# Reading a nanobody interface on an aphid odorant binding protein, swap by swap

The target is a pheromone/general odorant binding protein from the aphid Cinara cedri, possibly just one domain of it. Proteins of this family are small and mostly helical, and they carry odor molecules in insects.

Target sequence: MALWKLQVSVLWCGLALLCSSFVNGKYSAEDVDLFGNLCNATKEDMDVVKNYDVPSTETGKCFMKCLCEKSGMLDSYGKYSRTGTKEVLTKYWPETPVNIITKVNDACYMESLKISPTELGTCNYYYKVKKCLNTQYKRYGML

The site is mostly helix surface. One stretch offers D31, L34, F35 and L38, an acidic residue beside a greasy patch. A second offers E69, K70 and S71, running into a loop with G72, L74 and D75. A third offers E87, V88, K91 and Y92. A binder here has grease to cover and charges of both signs to answer.

The binder is a nanobody of 113 residues, numbered straight along the chain rather than by an antibody scheme.

Starting binder: EVQLVESGGGVVQPGGSLRLSCVASRIDVSLSFNAWYRQTPGNQRDWLATIFFGGDIAYADSVKGRFTVSRDNAKNTVYLQMNSLRPEDTALYYCRDMFSNYWGQGTLVTVSS

Folding the sequences together gives this model.
């Protein structure tokens, strides 16, 4: 029966049947509030995330940085980890075919290589990473 | 299917300590977000702490400095060490896998003199 992401959507009196987080696609509005508060996001930033988008305010970009740092998607230098991100995507979208996971991961790994090295560690670096991922999630219907 | 089983609850005097365990199956705790919550009668569940990928930990202000989360990946277990317990810590304690939204059954902690 049902992968844990599908069971979350189906088995729990399904108010959160839709993917609500651009990071992993399954956060409830309540979880967005929790992570937003932990990451010092504003209500406006959290509302953008609840609507399946990536906030572009300064605090919203730093919210993205905070989420990346906690997700297992970064290497020890704070860069997009091709291997780490594939593992995260596979775990949190277990129903998505591996070839789709690979396409999403490779697309955003290649995009991350275009980000200026001077932006590494800044909130803008992680905003660009999350923006790429969110675009790919929408492209493949993962949201 | 993911299963989470809490244990270690009991009765303790104020100032005492307890260690709760949450044993997971069919999920690798090192690759998930594991959280502890508690609930008193008539109230919503309160978030207490989360251990993230890579081992970073966040605590609610109400328990910071008194409660400690740890993880033993070999046993696939998350722990909540509770020190300096107070009567207001009396509650049903739950562990949760935050991505799958699976919850344990809860374990009761009673702090009474």
């Amino acid at each position: 029966m049902a992968l844990w992401k599908l069971q979350v959507s189906v088995l729990w009196c399904g108010l959160a049947l839709l993917c609500s987080s651009f990071v992993n696609g399954k956060y409830s509005a309540e979880d967005v509030d929790l992570f937003g508060n932990l990451c010092n996001a504003t209500k406006e930033d959290m509302d953008v995330v609840k609507n399946y988008d990536v906030p572009s305010t300064e605090t919203g970009k730093c919210f993205m940085k905070c989420l990346c740092e906690k997700s297992g998607m970064l290497d020890s230098y704070g860069k997009y980890s091709r291997t780490g991100t594939k593992e995260v995507l596979t775990k949190y979208w277990p129903e998505t075919p591996v070839n789709i996971i690979t396409k999403v991961n490779d697309a955003c790994y290649m995009e991350s290589l275009k980000i200026s090295p001077t932006e590494l560690g800044t909130c803008n670096y992680y905003y660009k990473v999350k923006k790429c991922l969110n675009t790919q999630y929408k492209r493949y219907g993962m949201l | 299917e993911v299963q989470l089983v809490e244990s270690g609850g009991g009765v303790v005097q104020p100032g005492g300590s307890l260690r709760l365990s949450c044993v997971a199956s069919r999920i690798d705790v090192s690759l998930s977000f594991n959280a502890w919550y508690r609930q008193t009668p008539g109230n919503q569940r309160d978030w207490l702490a989360t251990i993230f990928f890579g081992g970073d930990i966040a605590y609610a202000d109400s328990v910071k400095g008194r409660f400690t989360v740890s993880r033993d990946n070999a046993k696939n277990t998350v722990y909540l060490q509770m020190n300096s317990l107070r009567p207001e810590d009396t509650a049903l304690y739950y562990c949760r896998d935050m991505f799958s939204n699976y919850w344990g059954q809860g374990t009761l902690v009673t702090v009474s003199s």

In its modelled pose, F33 in CDR1 sat against the target's F35, K70 and S71. In CDR2, F52 covered F35, L38 and K70, F53 met S71, G72 and V88, and A58 touched L38, which framework residue W47 also reached along with L34. In CDR3, R96 formed a salt bridge with D31, M98 met F35 and F99 met Y92.

Every structure and every verdict below was predicted by computer; nothing was measured. Each mutant is compared with the reference, meaning the best design up to that point.

## CDR3 and its neighbors

The first swap was N101->V, late in CDR3. Against the reference, N101V likely lost on binding. N101 had no steady contact with the target, and the mutant gave no pose reliable enough to read. The contacts therefore don't explain the loss. The reference stayed as it was.

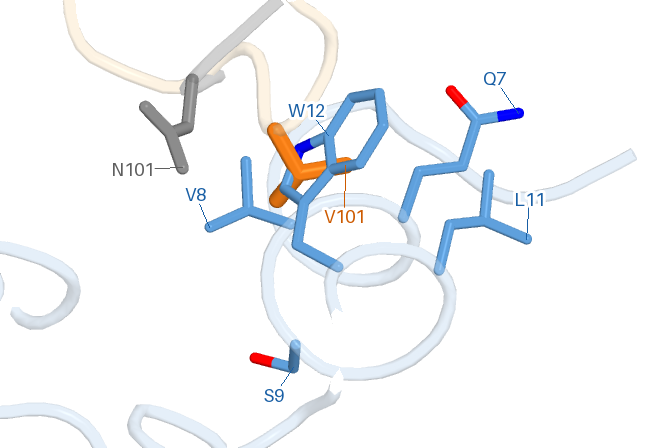
N101->V in CDR3, laid onto the earlier design's pose, with target residues Q7, V8, S9, L11 and W12 (old side chain gray, new one orange, target blue). Throughout, dashed lines are the polar contacts of just the one model drawn; the discussion ignores those that don't recur across predictions.

Next came M98->Y/F99->L, two neighbors in CDR3. If both were made, binding would probably be compromised. In the reference, M98 lay against the target's F35 and F99 against Y92. The model could not place the mutant with confidence, so there were no new contacts to compare. With both residues changed at once, neither swap can be blamed. The reference was kept.

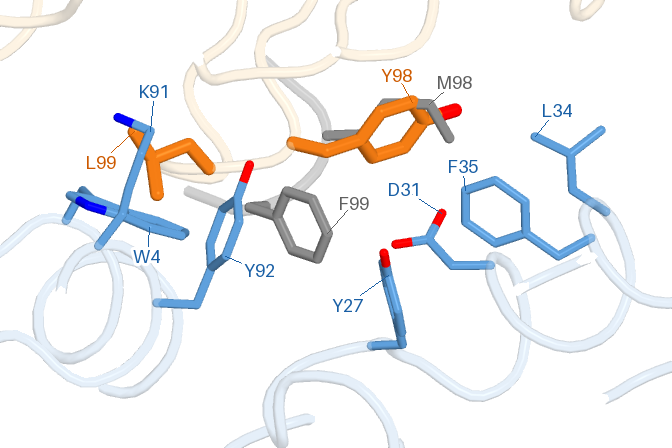
M98->Y/F99->L, laid onto the earlier design's pose, with target residues W4, Y27, D31, L34, F35, K91 and Y92.

S32->E/R96->Y paired a CDR1 swap with a CDR3 swap. This mutant was predicted to lose affinity for the target. S32 had only grazed the target's K91, while R96 held a salt bridge with D31. Tyrosine has no positive charge to offer D31, which may have contributed, but the glutamate came along too and no dependable pose emerged. The reference did not change.

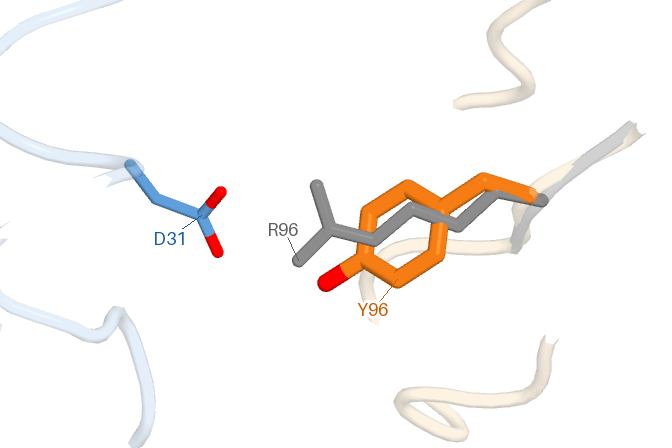
R96->Y, from the S32->E/R96->Y mutant, laid onto the earlier design's pose, with target residue D31.

F52->R/D97->N changed one residue in CDR2 and one in CDR3. The pair likely disfavored complex formation. F52 had covered the target's F35, L38 and K70, whereas D97 had no steady partner. A plausible reason is that arginine put a positive charge where a greasy ring had been, close to the equally positive K70. The mutant's own pose was too uncertain to confirm that, and D97->N was never tested apart from it. The reference stood.

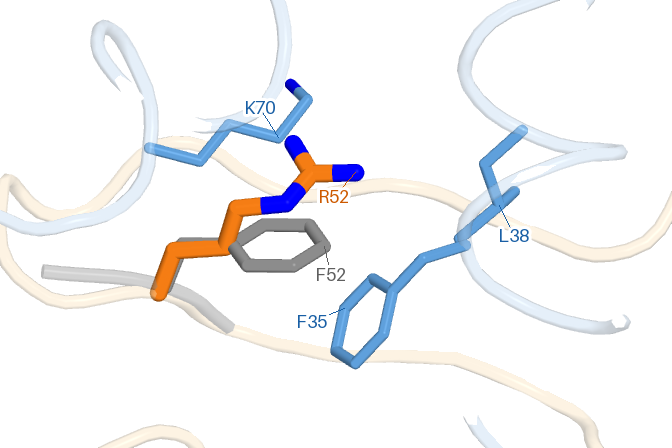
F52->R, from the F52->R/D97->N mutant, laid onto the earlier design's pose, with target residues F35, L38 and K70.

M98->H was a single swap in CDR3. In terms of binding the target, it presumably left the binder on par with the reference. The pose shifted, and the contact between M98 and the target's F35 gave way to light touches from H98 on D31 and L34. The model seemed to tolerate a smaller, more polar side chain here. A tie was not enough to replace the reference, so M98 stayed.

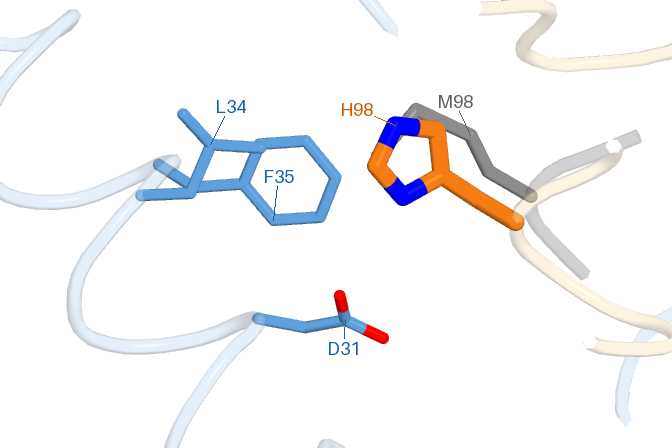
M98->H in CDR3, with target residues D31, L34 and F35.

R96->K/F99->A kept a positive charge at 96 and cut the ring at 99 down to a methyl group. Next to the reference, this mutant was predicted to bind worse. R96 had been paired with the target's D31, and F99 had rested on Y92. Alanine leaves far less surface to cover Y92, a likely part of the trouble, though the lysine may have contributed. With no trustworthy pose, the two can't be separated. Neither swap was kept.

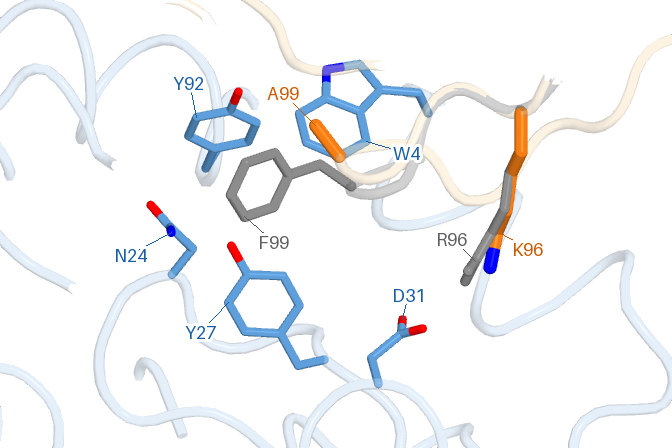
R96->K/F99->A, laid onto the earlier design's pose, with target residues W4, N24, Y27, D31 and Y92.

R96->K/F99->Y used the same lysine but kept an aromatic ring at 99. Against the reference, it too likely lost on binding. The contacts at stake were the same, R96 with the target's D31 and F99 with Y92, and again the model found no pose it could stand behind. Keeping the ring did not rescue the pair. That could reflect the lysine, the tyrosine's added hydroxyl, or both. The reference remained.

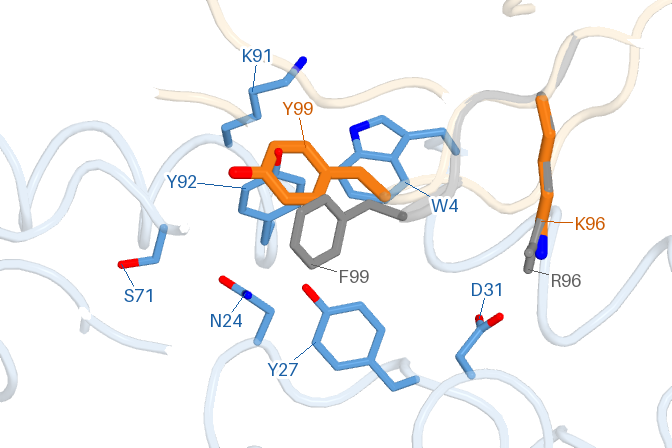
R96->K/F99->Y, laid onto the earlier design's pose, with target residues W4, N24, Y27, D31, S71, K91 and Y92.

## CDR2 at position 54

G54->R put a long, charged side chain on a CDR2 glycine. If it were made, binding would probably be improved. G54 had no steady contact with the target. In the mutant the pose shifted, and the R54 side chain formed H-bonds to the backbone of the target's L74 and D75. The likely gain is reach, since glycine has no side chain to send into that loop. This mutant became the reference, so R54 was carried forward.

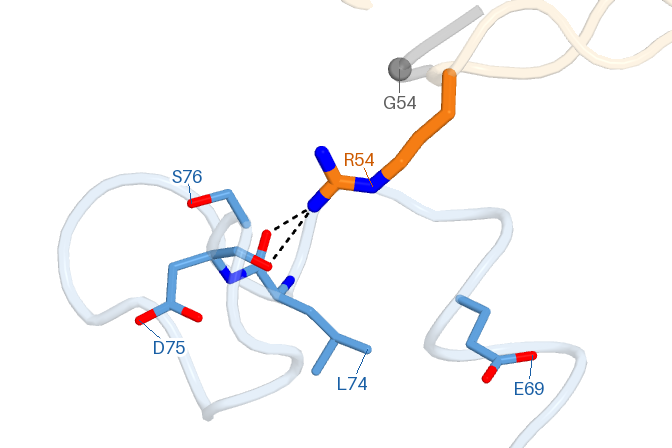
G54->R in CDR2, with target residues E69, L74, D75 and S76.

R54->Q then tested a shorter, uncharged side chain at the same spot. The mutant was predicted to lose affinity for the target. Glutamine still formed an H-bond, but to the backbone of the target's E69 instead of L74 and D75, and the pose moved again. One polar contact was evidently not as good as another here, perhaps because glutamine is shorter. R54 was retained.

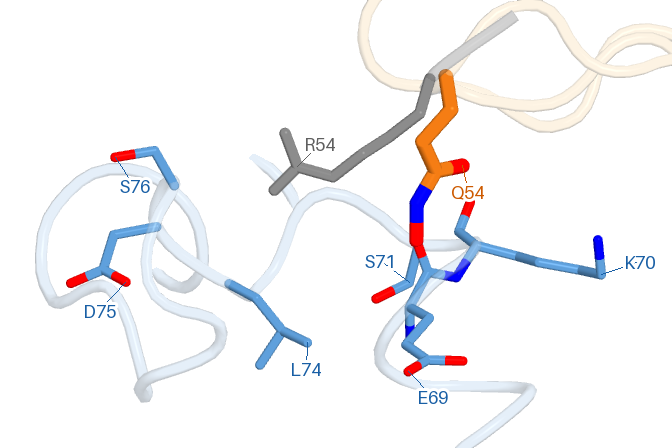
R54->Q in CDR2, with target residues E69, K70, S71, L74, D75 and S76.

## CDR1 and CDR3 around K91

L31->I exchanged one greasy CDR1 side chain for another of the same size. It likely left complex formation unaffected. L31 had made an H-bond to the target's K91 through its own backbone. I31 was modelled resting its side chain on K91 instead. The two side chains are so alike that a tie is unsurprising. The reference kept L31.

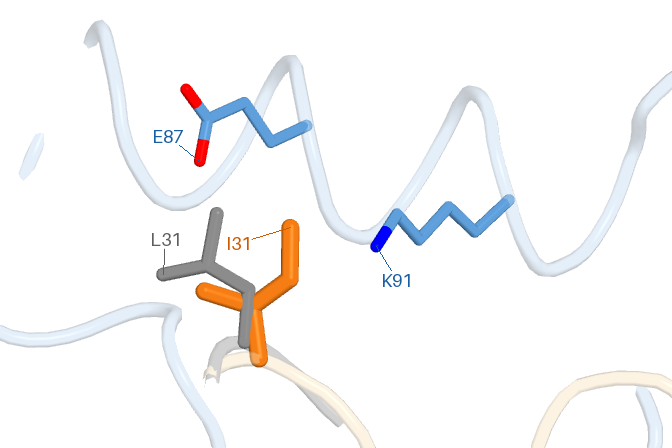
L31->I in CDR1, with target residues E87 and K91.

F99->L came back to CDR3, this time alone and with R54 in place. In terms of binding the target, it presumably made the binder far superior to the reference. By now F99 was lying against the target's V88 and K91; L99 kept both and added Y92. F53 in CDR2 also gained a backbone-to-backbone H-bond with K70. A compact, greasy side chain seems to suit this patch. The same swap had been part of a losing pair with M98->Y, but that was in an earlier background, so the comparison isn't clean. L99 went into the new reference.

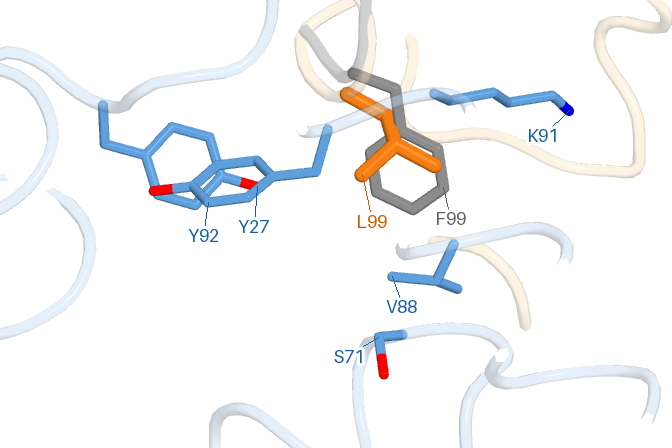
F99->L in CDR3, with target residues Y27, S71, V88, K91 and Y92.

L99->R replaced that leucine with a long positive side chain. Next to the reference, the mutant was predicted to bind far worse. L99 had been covering the target's V88, K91 and Y92, and no reliable pose was found with arginine there. The probable problem is charge, because arginine gives up the greasy contact and brings a positive group towards the positive K91. L99 stayed.

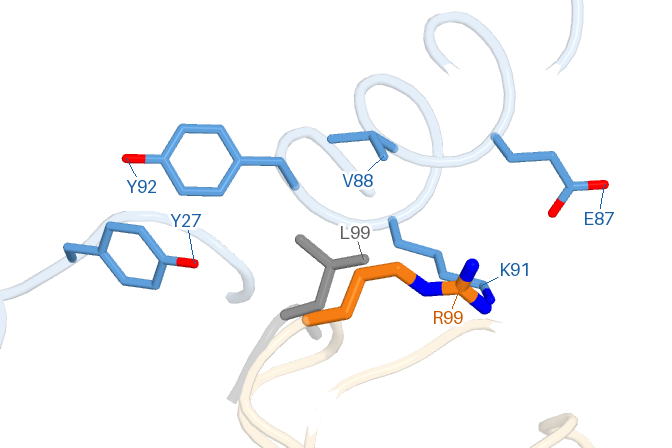
L99->R in CDR3, laid onto the earlier design's pose, with target residues Y27, E87, V88, K91 and Y92.

## Around K70 and D31

D56->I/Y102->W joined a CDR2 swap to one near the end of CDR3. Against the reference, the pair likely lost by a wide margin. In the reference, D56 formed a salt bridge with the target's K70, while Y102 had no steady contact. Isoleucine can't answer K70's charge, which is the likelier cause, but Y102->W came with it and the pose was not dependable. The reference held.

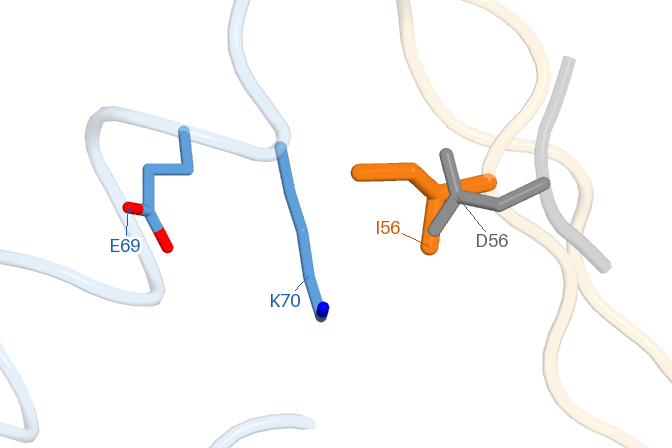
D56->I, from the D56->I/Y102->W mutant, with target residues E69 and K70.

L31->G/F52->L trimmed CDR1 and CDR2 together. If both were made, binding would probably be badly compromised. L31 had its backbone H-bond to the target's K91, and F52 covered F35 and K70. Both swaps removed greasy bulk, which may be why the pair failed, but the model offered no firm pose and no way to divide the blame. Both original residues were kept.

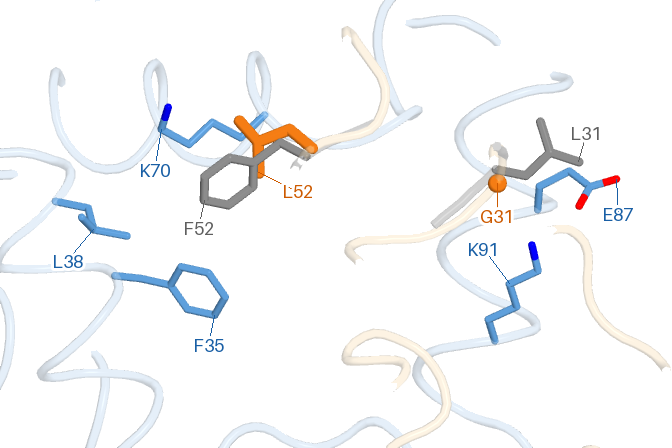
L31->G/F52->L, laid onto the earlier design's pose, with target residues F35, L38, K70, E87 and K91.

D56->N changed the CDR2 aspartate alone, to a side chain of nearly the same size. The mutant was predicted to lose a great deal of affinity for the target. Asparagine is polar but uncharged, so it can't form the salt bridge that D56 had with the target's K70. With size almost constant, the missing negative charge is the best guess at the cause, even without a confident pose. D56 stayed.

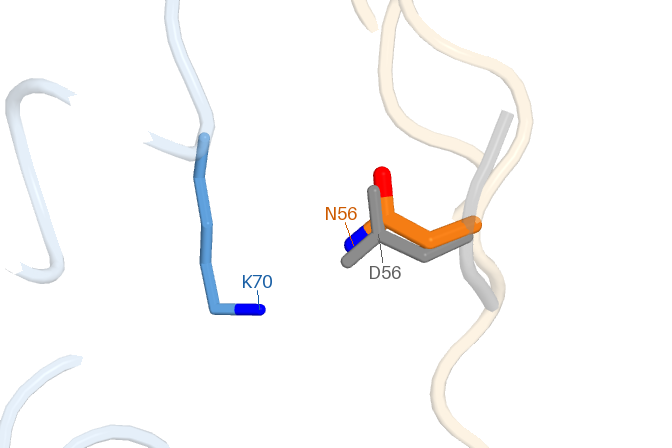
D56->N in CDR2, laid onto the earlier design's pose, with target residue K70.

R96->S tested the CDR3 arginine by itself. It likely disfavored complex formation, and strongly. R96 had been in a salt bridge with the target's D31. Serine is short and neutral, so it can't replace that pairing, and the mutant had no pose worth interpreting. Here, unlike in the earlier pairs, the loss belongs to position 96 alone. R96 was retained.

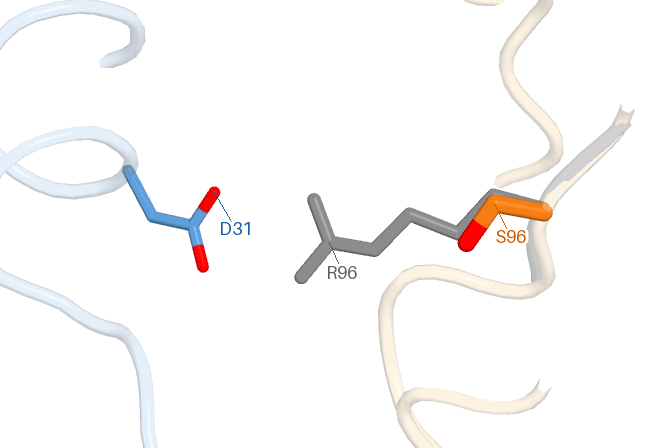
R96->S in CDR3, laid onto the earlier design's pose, with target residue D31.

## CDR1 beside K70 and K91

L31->T/F33->I changed two CDR1 residues. In terms of binding the target, the pair presumably made the binder superior to the reference. T31 kept the backbone H-bond to the target's K91 and added a second H-bond to it. I33 gave up most of what F33 had, going from contact with F35, K70 and S71 to a light brush with K70 and S71. The added H-bond is a reasonable explanation for the gain, but the swaps were not separated. Both were carried into the new reference.

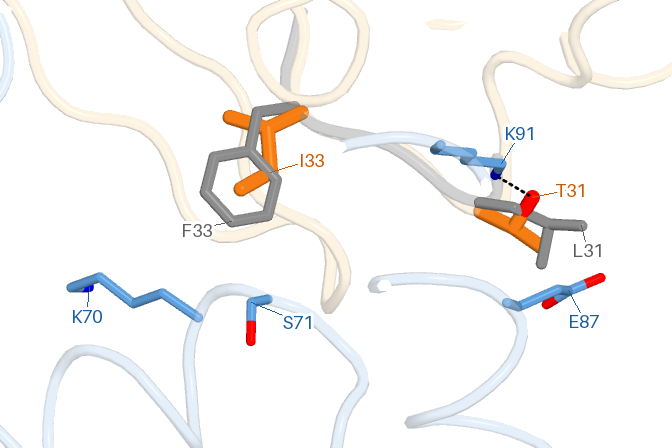
L31->T/F33->I in CDR1, with the old binder laid onto the new pose and target residues K70, S71, E87 and K91.

That mutant was the best design overall. It carries L31->T, F33->I, G54->R and F99->L, and it was predicted to bind far better than the starting binder, with a confidently modelled interface.

Final binder: EVQLVESGGGVVQPGGSLRLSCVASRIDVSTSINAWYRQTPGNQRDWLATIFFRGDIAYADSVKGRFTVSRDNAKNTVYLQMNSLRPEDTALYYCRDMLSNYWGQGTLVTVSS

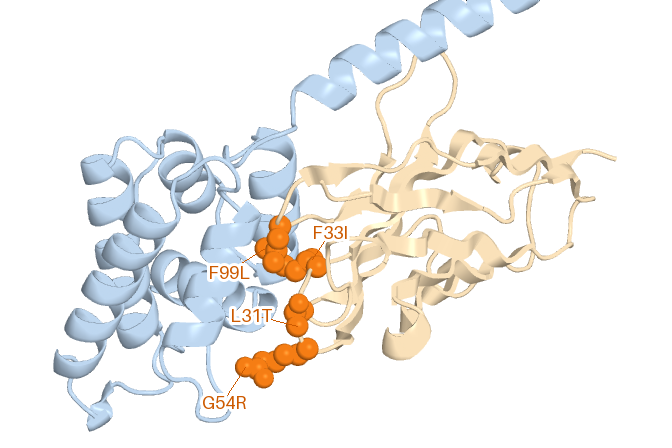
The whole final complex, target pale blue and binder pale orange, with the side chains that differ from the start as orange spheres.

## What this target wants from a binder

The predictions favor answering its charges first. Position 56 wants a negative side chain for K70, since even asparagine cost a lot. Position 96 wants arginine for D31: serine alone was very costly, while lysine was only tried beside changes at 99 and remains an open question.

Position 99 favors leucine, compact and greasy, against V88 and K91. Avoid a positive charge there. Alanine and tyrosine also lost, but only alongside R96->K.

Position 54 favors arginine, whose side chain reaches the backbone of the L74 loop; glycine and glutamine both ranked lower. Position 52 probably wants to keep its phenylalanine over F35 and K70, although both replacements were tested in pairs.

Position 31 can meet K91 through its backbone, so leucine and isoleucine tied. Threonine looks promising there, with the caveat that it arrived together with F33->I. Position 98 seems more forgiving, as histidine matched methionine. Finally, don't assume a residue without contacts is free to change: N101->V was predicted to hurt, and the contacts don't say why.